How can a small binder cover oily side chains while also satisfying the charges around them? This site on a bacterial putative nucleotidyltransferase poses that problem, mixing aromatic and aliphatic groups with acids and bases. All structures and outcomes here are computed, so experiments might show different effects on binding.

Target sequence: MLKSREQILGLIEQNRDTLKKFGVRRLGLFGSSARGEATSNSDLDFVVDLAEKSFDAYMDLKAYLEDLFGCRVDLVLADTIKPRLRPIIQRETVYASGL

Starting minibinder, 70 residues: SLKEKIEEFIKFVEERIDQAPIPGQQIKLIYDQLVKMKDSGNYDEEKFKKYKKEILDLLKKDKELVKEYQ

The two are predicted to dock like this:
Amino acid sequence: MLKSREQILGLIEQNRDTLKKFGVRRLGLFGSSARGEATSNSDLDFVVDLAEKSFDAYMDLKAYLEDLFGCRVDLVLADTIKPRLRPIIQRETVYASGL
Amino acid sequence: SLKEKIEEFIKFVEERIDQAPIPGQQIKLIYDQLVKMKDSGNYDEEKFKKYKKEILDLLKKDKELVKEYQ
């Protein structure tokens, strides 16, 4: 079932203790789901600030979120966004509370 | 052979990794795992298939983001 932006952010906030254990400092929704333009086939686009940027941390978090939401998740490391695109992505990003 | 497939894919990634403006670092994290597999000689076909899929998905998403934010 397609979830609204508010439902997506609410589910993240309900699971914030688990996300903190993955090393998540901030997790934001961007893209079509943040703009209210998502369809049932849309990926969820997240930007994340991770305490440790390792292969295991990235892949484990991505898999956790895909299981949590039941769909494909595109996970972007915040500090790797090219400077030209950073303001554009940040402008539409909505961050979950409590992290 | 699996070795040759892994080495060919590593070269494919090397040619493209600097052209991926958003997911480049995520691609590099996975690329480093492929290089470890190559250097160790411990080839794992299931891991290779998984890493290849992840890199190809990141390259596809990068093209979508570049197009959307042009």
């Amino acid at each position: 079932m397609l979830k609204s932006r508010e439902q997506i952010l609410g589910l993240i906030e309900q699971n914030r203790d688990t996300l903190k254990k993955f090393g998540v400092r901030r997790l934001g929704l961007f893209g079509s789901s943040a703009r209210g333009e998502a369809t049932s086939n849309s990926d969820l686009d997240f930007v994340v600030d991770l305490a440790e940027k390792s292969f295991d941390a990235y892949m484990d978090l991505k898999a956790y979120l895909e299981d949590l939401f039941g769909c494909r998740v595109d996970l972007v490391l915040a500090d790797t966004i090219k400077p030209r695109l950073r303001p554009i992505i940040q402008r539409e990003t909505v961050y979950a509370s409590g992290l | 052979s699996l070795k040759e497939k892994i080495e060919e894919f590593i070269k494919f990634v090397e040619e493209r990794i600097d052209q991926a403006p958003i997911p480049g670092q995520q691609i590099k994290l996975i690329y480093d795992q492929l290089v470890k597999m190559k250097d160790s000689g411990n080839y794992d076909e299931e891991k290779f298939k998984k890493y290849k899929k992840e890199i190809l998905d990141l390259l596809k998403k990068d093209k979508e983001l570049v197009k959307e934010y042009q």

The binder meets the target through a loop and its second and third helices. Each variant is made from, and compared with, the current lead, initially the starting design.

## Variant 1: position 29

What happens with alanine in place of Leu29, in the binder's second helix?

Prediction: The variant comes out far behind. Leucine rests against target Ser54 and Phe55, whereas alanine yields no reliable model of the complex. A methyl group is probably too small to cover this patch.

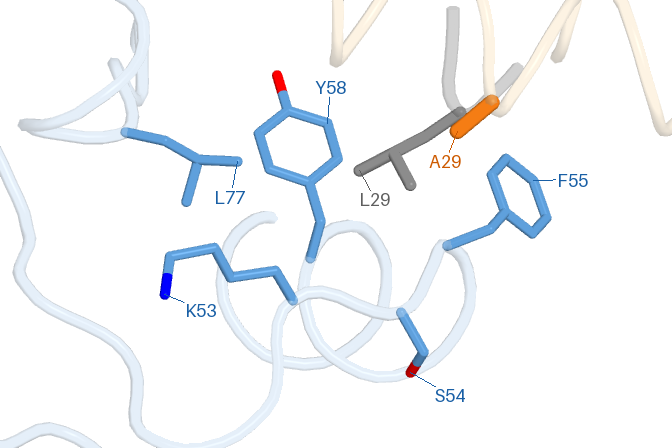
Alanine (orange) in place of binder Leu29 (gray), with target Ser54, Phe55 and Tyr58 in blue. Here and below, any dashes link polar atoms that lie close in one sampled model; the text counts only contacts that most of the models share.

## Variant 2: positions 54 and 68

What about aspartate in place of Glu54 and arginine in place of Glu68, in the binder's third helix?

Prediction: Binding is far less likely, by the model. Binder Glu54 pairs with target Lys62, and Glu68 with target Arg35, but the variant cannot be placed with confidence. Shortening one acid or reversing the other's charge could be responsible.

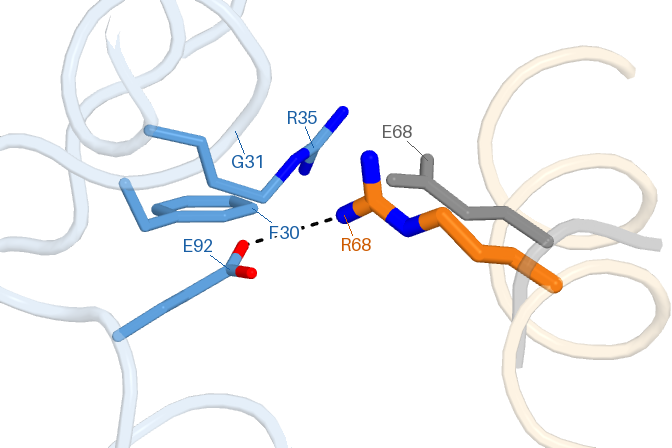
Arginine in place of binder Glu68, with target Arg35 and Glu92.

## Variant 3: position 57

How does histidine fare in place of Asp57, in the binder's third helix?

Prediction: It comes out ahead and becomes the current lead. Aspartate has no lasting partner, while histidine lies against target Arg72 and Asp74, hydrogen-bonding to the latter. A donor ring plausibly suits that acid better than another negative charge does.

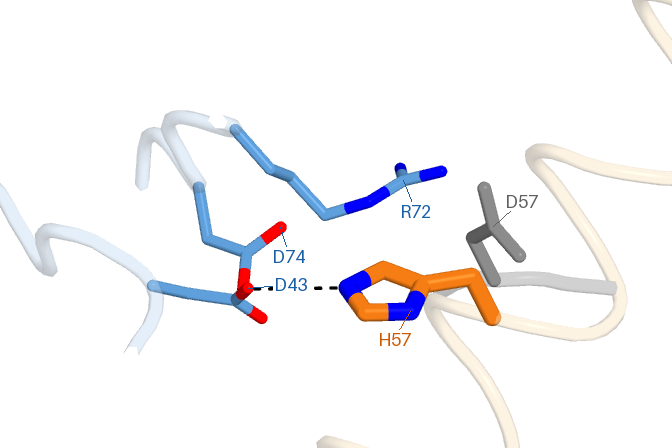
Histidine in place of binder Asp57, with target Arg72 and Asp74.

## Variant 4: position 58

What follows from tyrosine in place of the binder's neighboring Leu58?

Prediction: The variant is inferior by the score. Leucine only grazes target Tyr58; the new side chain hydrogen-bonds to it and touches target Asp74. These added contacts do not explain the setback.

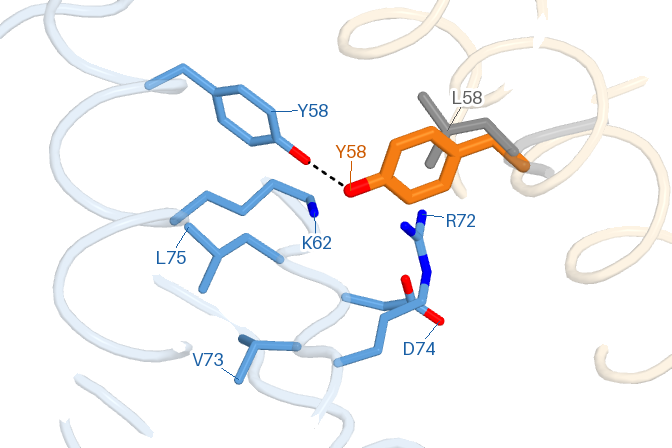
Tyrosine in place of binder Leu58, with target Tyr58 and Asp74.

## Variant 5: position 22

What does valine do in place of Ile22, in the binder's loop?

Prediction: It falls behind. Isoleucine nestles among target Val76, Leu85 and Ile89, while valine here makes only a backbone hydrogen bond to target Thr80. Binder Pro21 also loses its backbone bond to target Lys82, suggesting that the loop shifts.

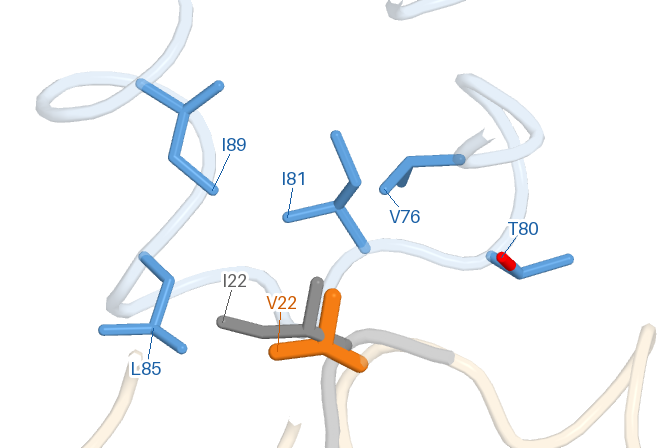
Valine in place of binder Ile22, with target Val76, Thr80, Leu85 and Ile89.

## Variant 6: position 30

How does the binder's second helix respond to proline in place of Ile30?

Prediction: The result is about level, and isoleucine stays. Both residues touch target Phe55. Proline often disrupts helices, but new hydrogen bonds from binder Gln26 may offset the contacts lost around the loop.

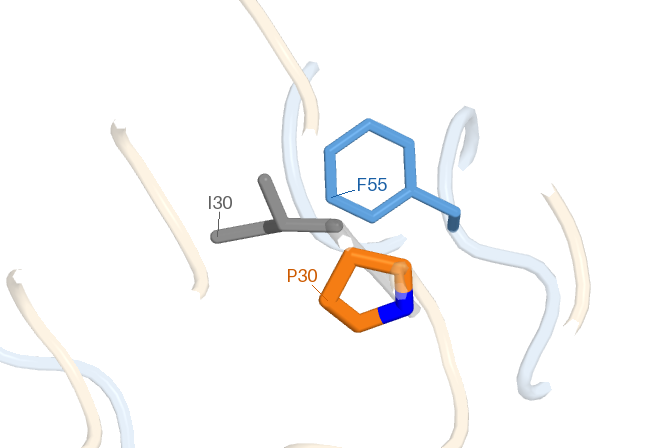
Proline in place of binder Ile30, with target Phe55.

## Variant 7: position 21

What happens with glutamate in place of Pro21, in the binder's loop?

Prediction: Far superior by the score, this becomes the current lead. Glutamate keeps proline's contacts with target Lys82 and Leu85 and adds a salt bridge to target Arg84. The backbones of binder Asp18 and Ala20 also gain hydrogen bonds to that lysine, so both charge pairing and loop geometry may contribute.

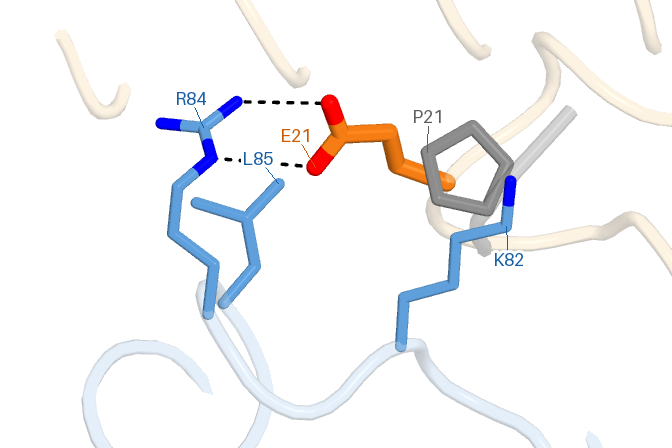
Glutamate in place of binder Pro21, with target Lys82, Arg84 and Leu85.

## Variant 8: positions 29 and 65

What if the binder has alanine in place of Leu29 and isoleucine in place of third-helix Leu65?

Prediction: It trails by a wide margin, with no dependable bound arrangement. In the current lead, Leu29 covers target Ser54, Phe55 and Tyr58, while Leu65 just brushes target Phe30. Variant 1 suggests that the alanine is enough to explain this.

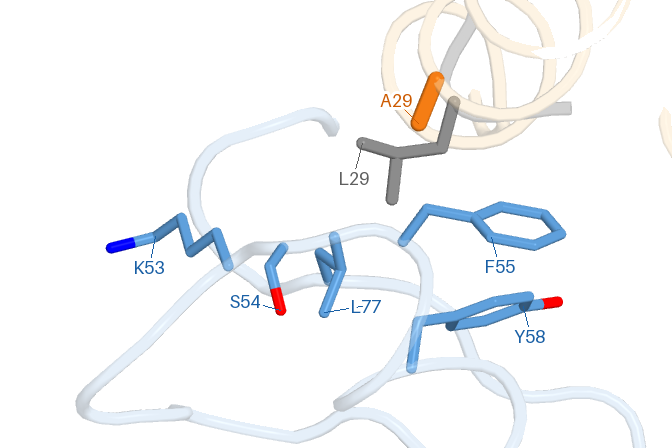
Alanine in place of binder Leu29, with target Ser54, Phe55 and Tyr58.

## Variant 9: position 21

How does aspartate fare in place of the binder's Glu21?

Prediction: The model makes binding far less likely. Both acids contact target Lys82 and Leu85 and pair with target Arg84, so the contacts leave the gap unexplained. Glutamate's extra carbon may allow a less strained reach.

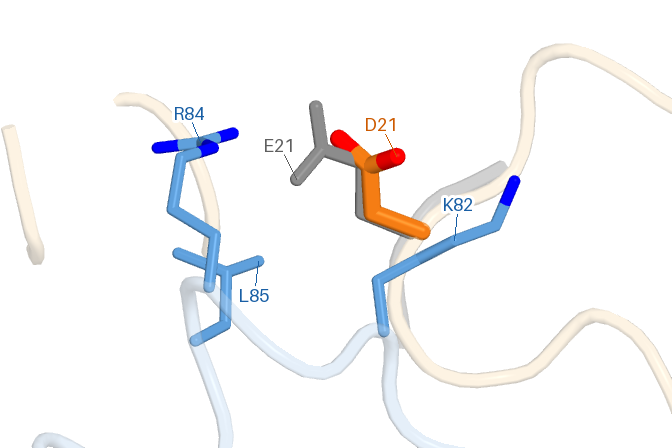
Aspartate in place of binder Glu21, with target Lys82, Arg84 and Leu85.

## Variant 10: position 29

What about serine in place of the binder's Leu29?

Prediction: It is far inferior by the score. Serine holds none of leucine's contacts with target Ser54, Phe55 and Tyr58, and nearby binder residues lose packing too. As with alanine, the aromatic patch appears to need more hydrophobic bulk.

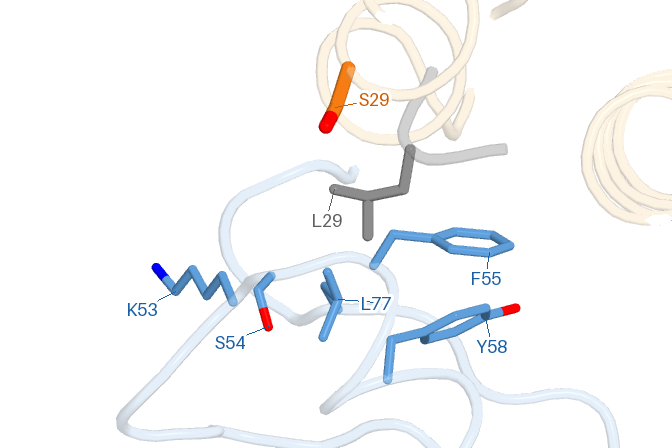
Serine in place of binder Leu29, with target Ser54, Phe55 and Tyr58.

## Variant 11: position 57

What does arginine do in place of the binder's His57?

Prediction: The variant lands far behind. Arginine turns histidine's hydrogen bond with target Asp74 into a salt bridge, but brings positive charge near target Lys62 and Arg72. Binder Glu54 also loses its bridge to the latter. Repulsion probably outweighs the new pairing.

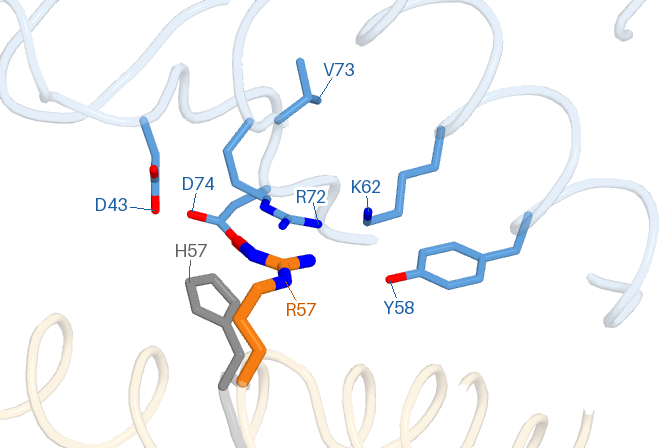
Arginine in place of binder His57, with target Lys62, Arg72 and Asp74.

## Variant 12: positions 22 and 54

What if the binder combines valine in place of Ile22 with leucine in place of Glu54?

Prediction: The pair comes out ahead, and both changes enter the current lead. This time valine retains isoleucine's hydrophobic partners. Leucine rests on target Met59, giving up glutamate's bridges to target Lys62 and Arg72 but removing a negative charge near target Asp74. That trade may help, although leucine is never tested alone.

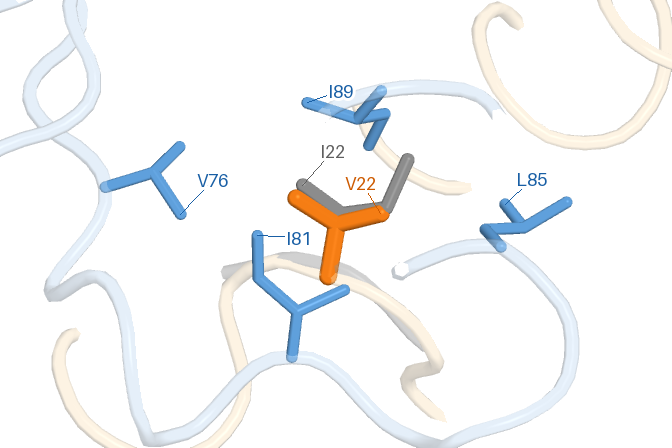
Valine in place of binder Ile22, with target Val76, Leu85 and Ile89.

## Variant 13: position 21

What follows from arginine in place of the binder's Glu21?

Prediction: This design is far less likely to bind, by the model. The backbone bond from this position to target Lys82 survives, but the salt bridge to target Arg84 disappears. A positive side chain seems poorly matched to this basic loop.

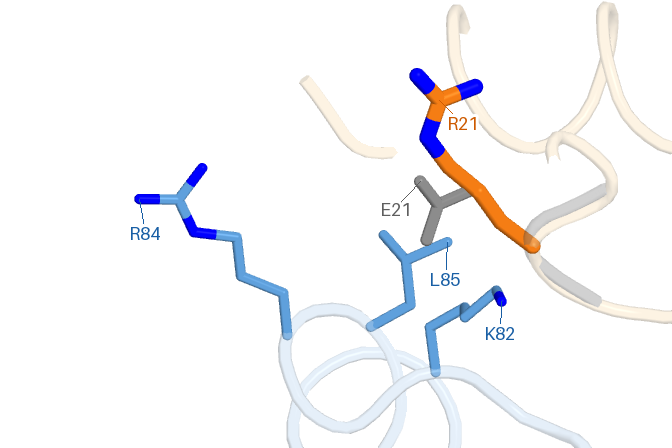
Arginine in place of binder Glu21, with target Lys82, Arg84 and Leu85.

## Variant 14: position 26

How does tyrosine fare in place of Gln26, in the binder's second helix?

Prediction: It finishes far behind. Glutamine fits against target Tyr58, Val76 and Leu77 and hydrogen-bonds to the backbone of target Leu75. Tyrosine loses that bond and reaches toward target Met59 and Lys62. The ring apparently cannot do the slimmer amide's job.

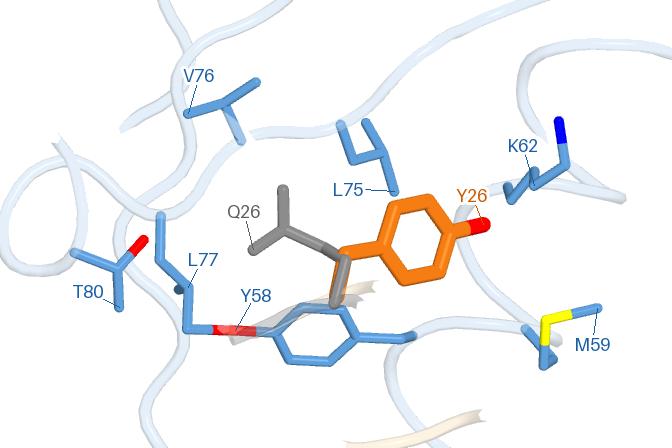
Tyrosine in place of binder Gln26, with target Tyr58, Met59, Lys62 and Leu75.

## Variant 15: positions 25 and 65

What happens with glycine in place of the binder's second-helix Gln25 and tyrosine in place of its Leu65?

Prediction: The combination is superior by the score and becomes the current lead. Glycine exchanges glutamine's packing against target Leu77 and Thr80 for a backbone hydrogen bond to that threonine. Where leucine hardly reaches the target, tyrosine meets target Phe30, Asp45 and Val76 and hydrogen-bonds to the aspartate. Filling this space plausibly helps, but neither change is isolated.

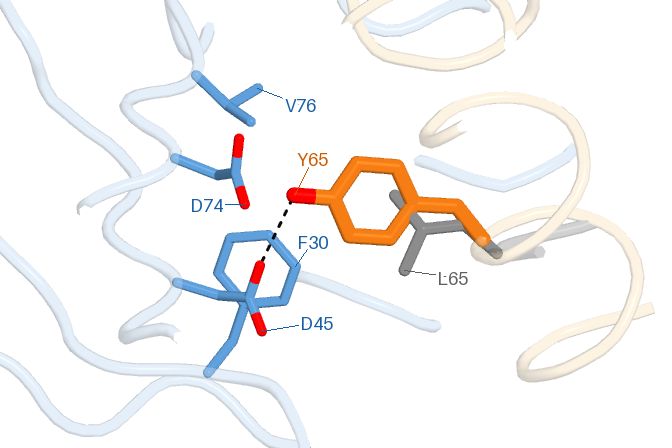
Tyrosine in place of binder Leu65, with target Phe30, Asp45 and Val76.

## Variant 16: positions 50 and 58

What about alanine in place of Lys50 and phenylalanine in place of Leu58, in the binder's third helix?

Prediction: The designs roughly tie, so neither change is kept. Alanine drops lysine's faint contact with target Met59. Phenylalanine reaches target Tyr58 where leucine has no regular partner, but binder Gln26 loses packing against target Val76 and Leu77.

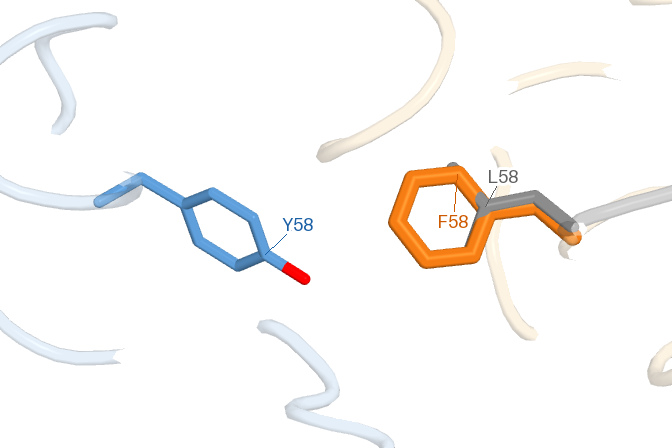
Phenylalanine in place of binder Leu58, with target Tyr58.

## Variant 17: position 58

What does phenylalanine in place of the binder's Leu58 do alone?

Prediction: It is about even by the score, and leucine remains. The ring again meets target Tyr58 while binder Gln26 loses the same packing, so gain and loss may cancel. Comparison with variant 16 suggests that binder Lys50 matters little.

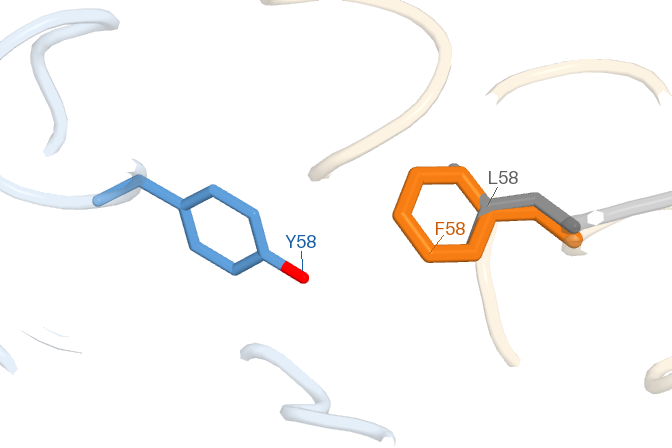
Phenylalanine in place of binder Leu58, beside target Tyr58.

## Variant 18: positions 20 and 30

How does the binder respond to leucine in place of loop residue Ala20 and glycine in place of Ile30?

Prediction: It drops far behind. Leucine preserves alanine's backbone bond to target Lys82, but glycine loses most of isoleucine's contact with target Phe55. Glycine may uncover that ring and loosen the helix, though the leucine could also contribute.

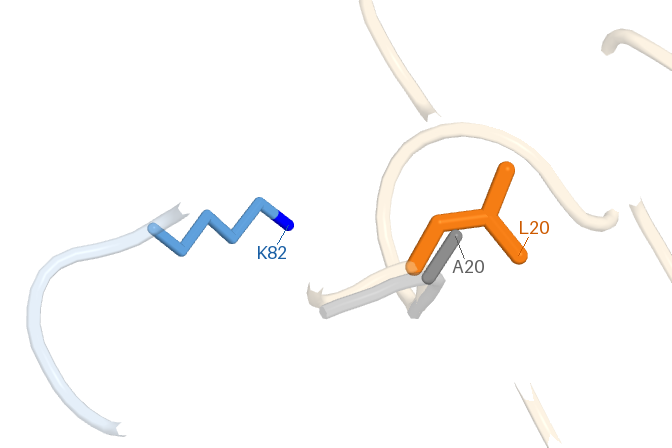
Leucine in place of binder Ala20, with target Lys82.

## Variant 19: positions 26 and 54

What if the binder has phenylalanine in place of Gln26 and isoleucine in place of Leu54?

Prediction: The pair is far inferior by the score. Isoleucine still touches target Met59. Phenylalanine extends to target Val48 and Leu50 but lacks the hydrogen bond to target Leu75, and binder Leu29 loses target Phe55 and Tyr58. The resemblance to variant 14 implicates the ring without proving it responsible.

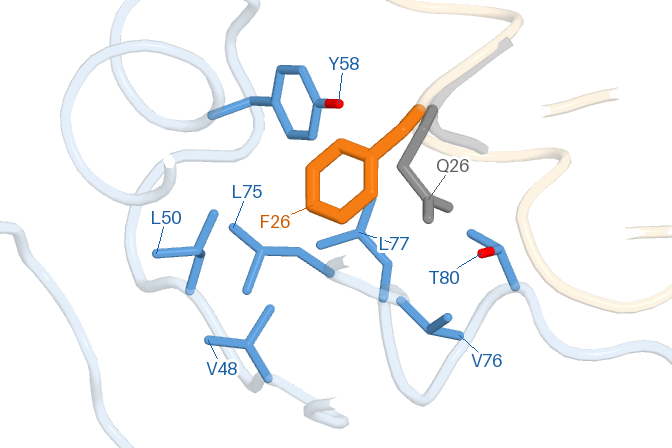
Phenylalanine in place of binder Gln26, with target Val48, Leu50, Tyr58 and Leu75.

## What the target wants

The best design is variant 15, far ahead of the start in the prediction. It carries forward Glu21, Val22, Gly25, Leu54, His57 and Tyr65.

Final sequence: SLKEKIEEFIKFVEERIDQAEVPGGQIKLIYDQLVKMKDSGNYDEEKFKKYKKLILHLLKKDKEYVKEYQ

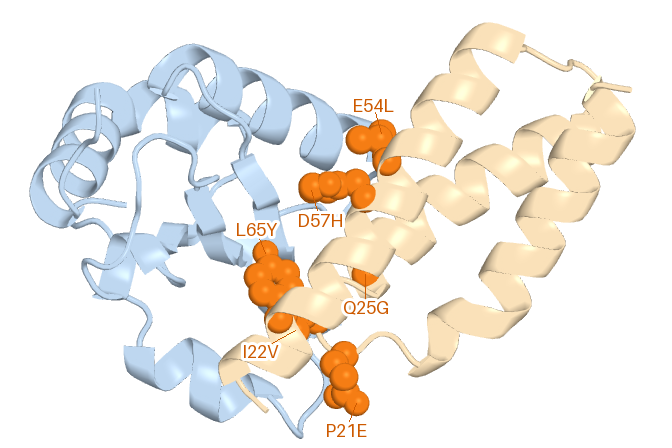
The final complex, with the target pale blue, the binder pale orange and side chains that differ from the start as orange spheres.

In the binder's loop, the predictions favor glutamate at 21 facing target Arg84, with backbone groups available to target Lys82. A branched hydrophobic residue at 22 covers target Val76 and Ile89, though valine's effect may depend on its surroundings.

In the second helix, they favor glutamine at 26 for the backbone of target Leu75, and leucine at 29 with a nonpolar neighbor at 30 over target Phe55. In the third, they favor histidine at 57 beside target Arg72 and Asp74. Leucine at 54 and tyrosine at 65, like glycine at 25, have support only from paired changes. Binder Lys61, Glu68 and Tyr69 supply further salt bridges and packing, but none is tested alone.

The predictions argue against small residues at binder position 29, aromatic rings at 26, aspartate or arginine at 21, and arginine at 57. Larger rings at 58 bring no benefit, so weigh each new contact against those it displaces.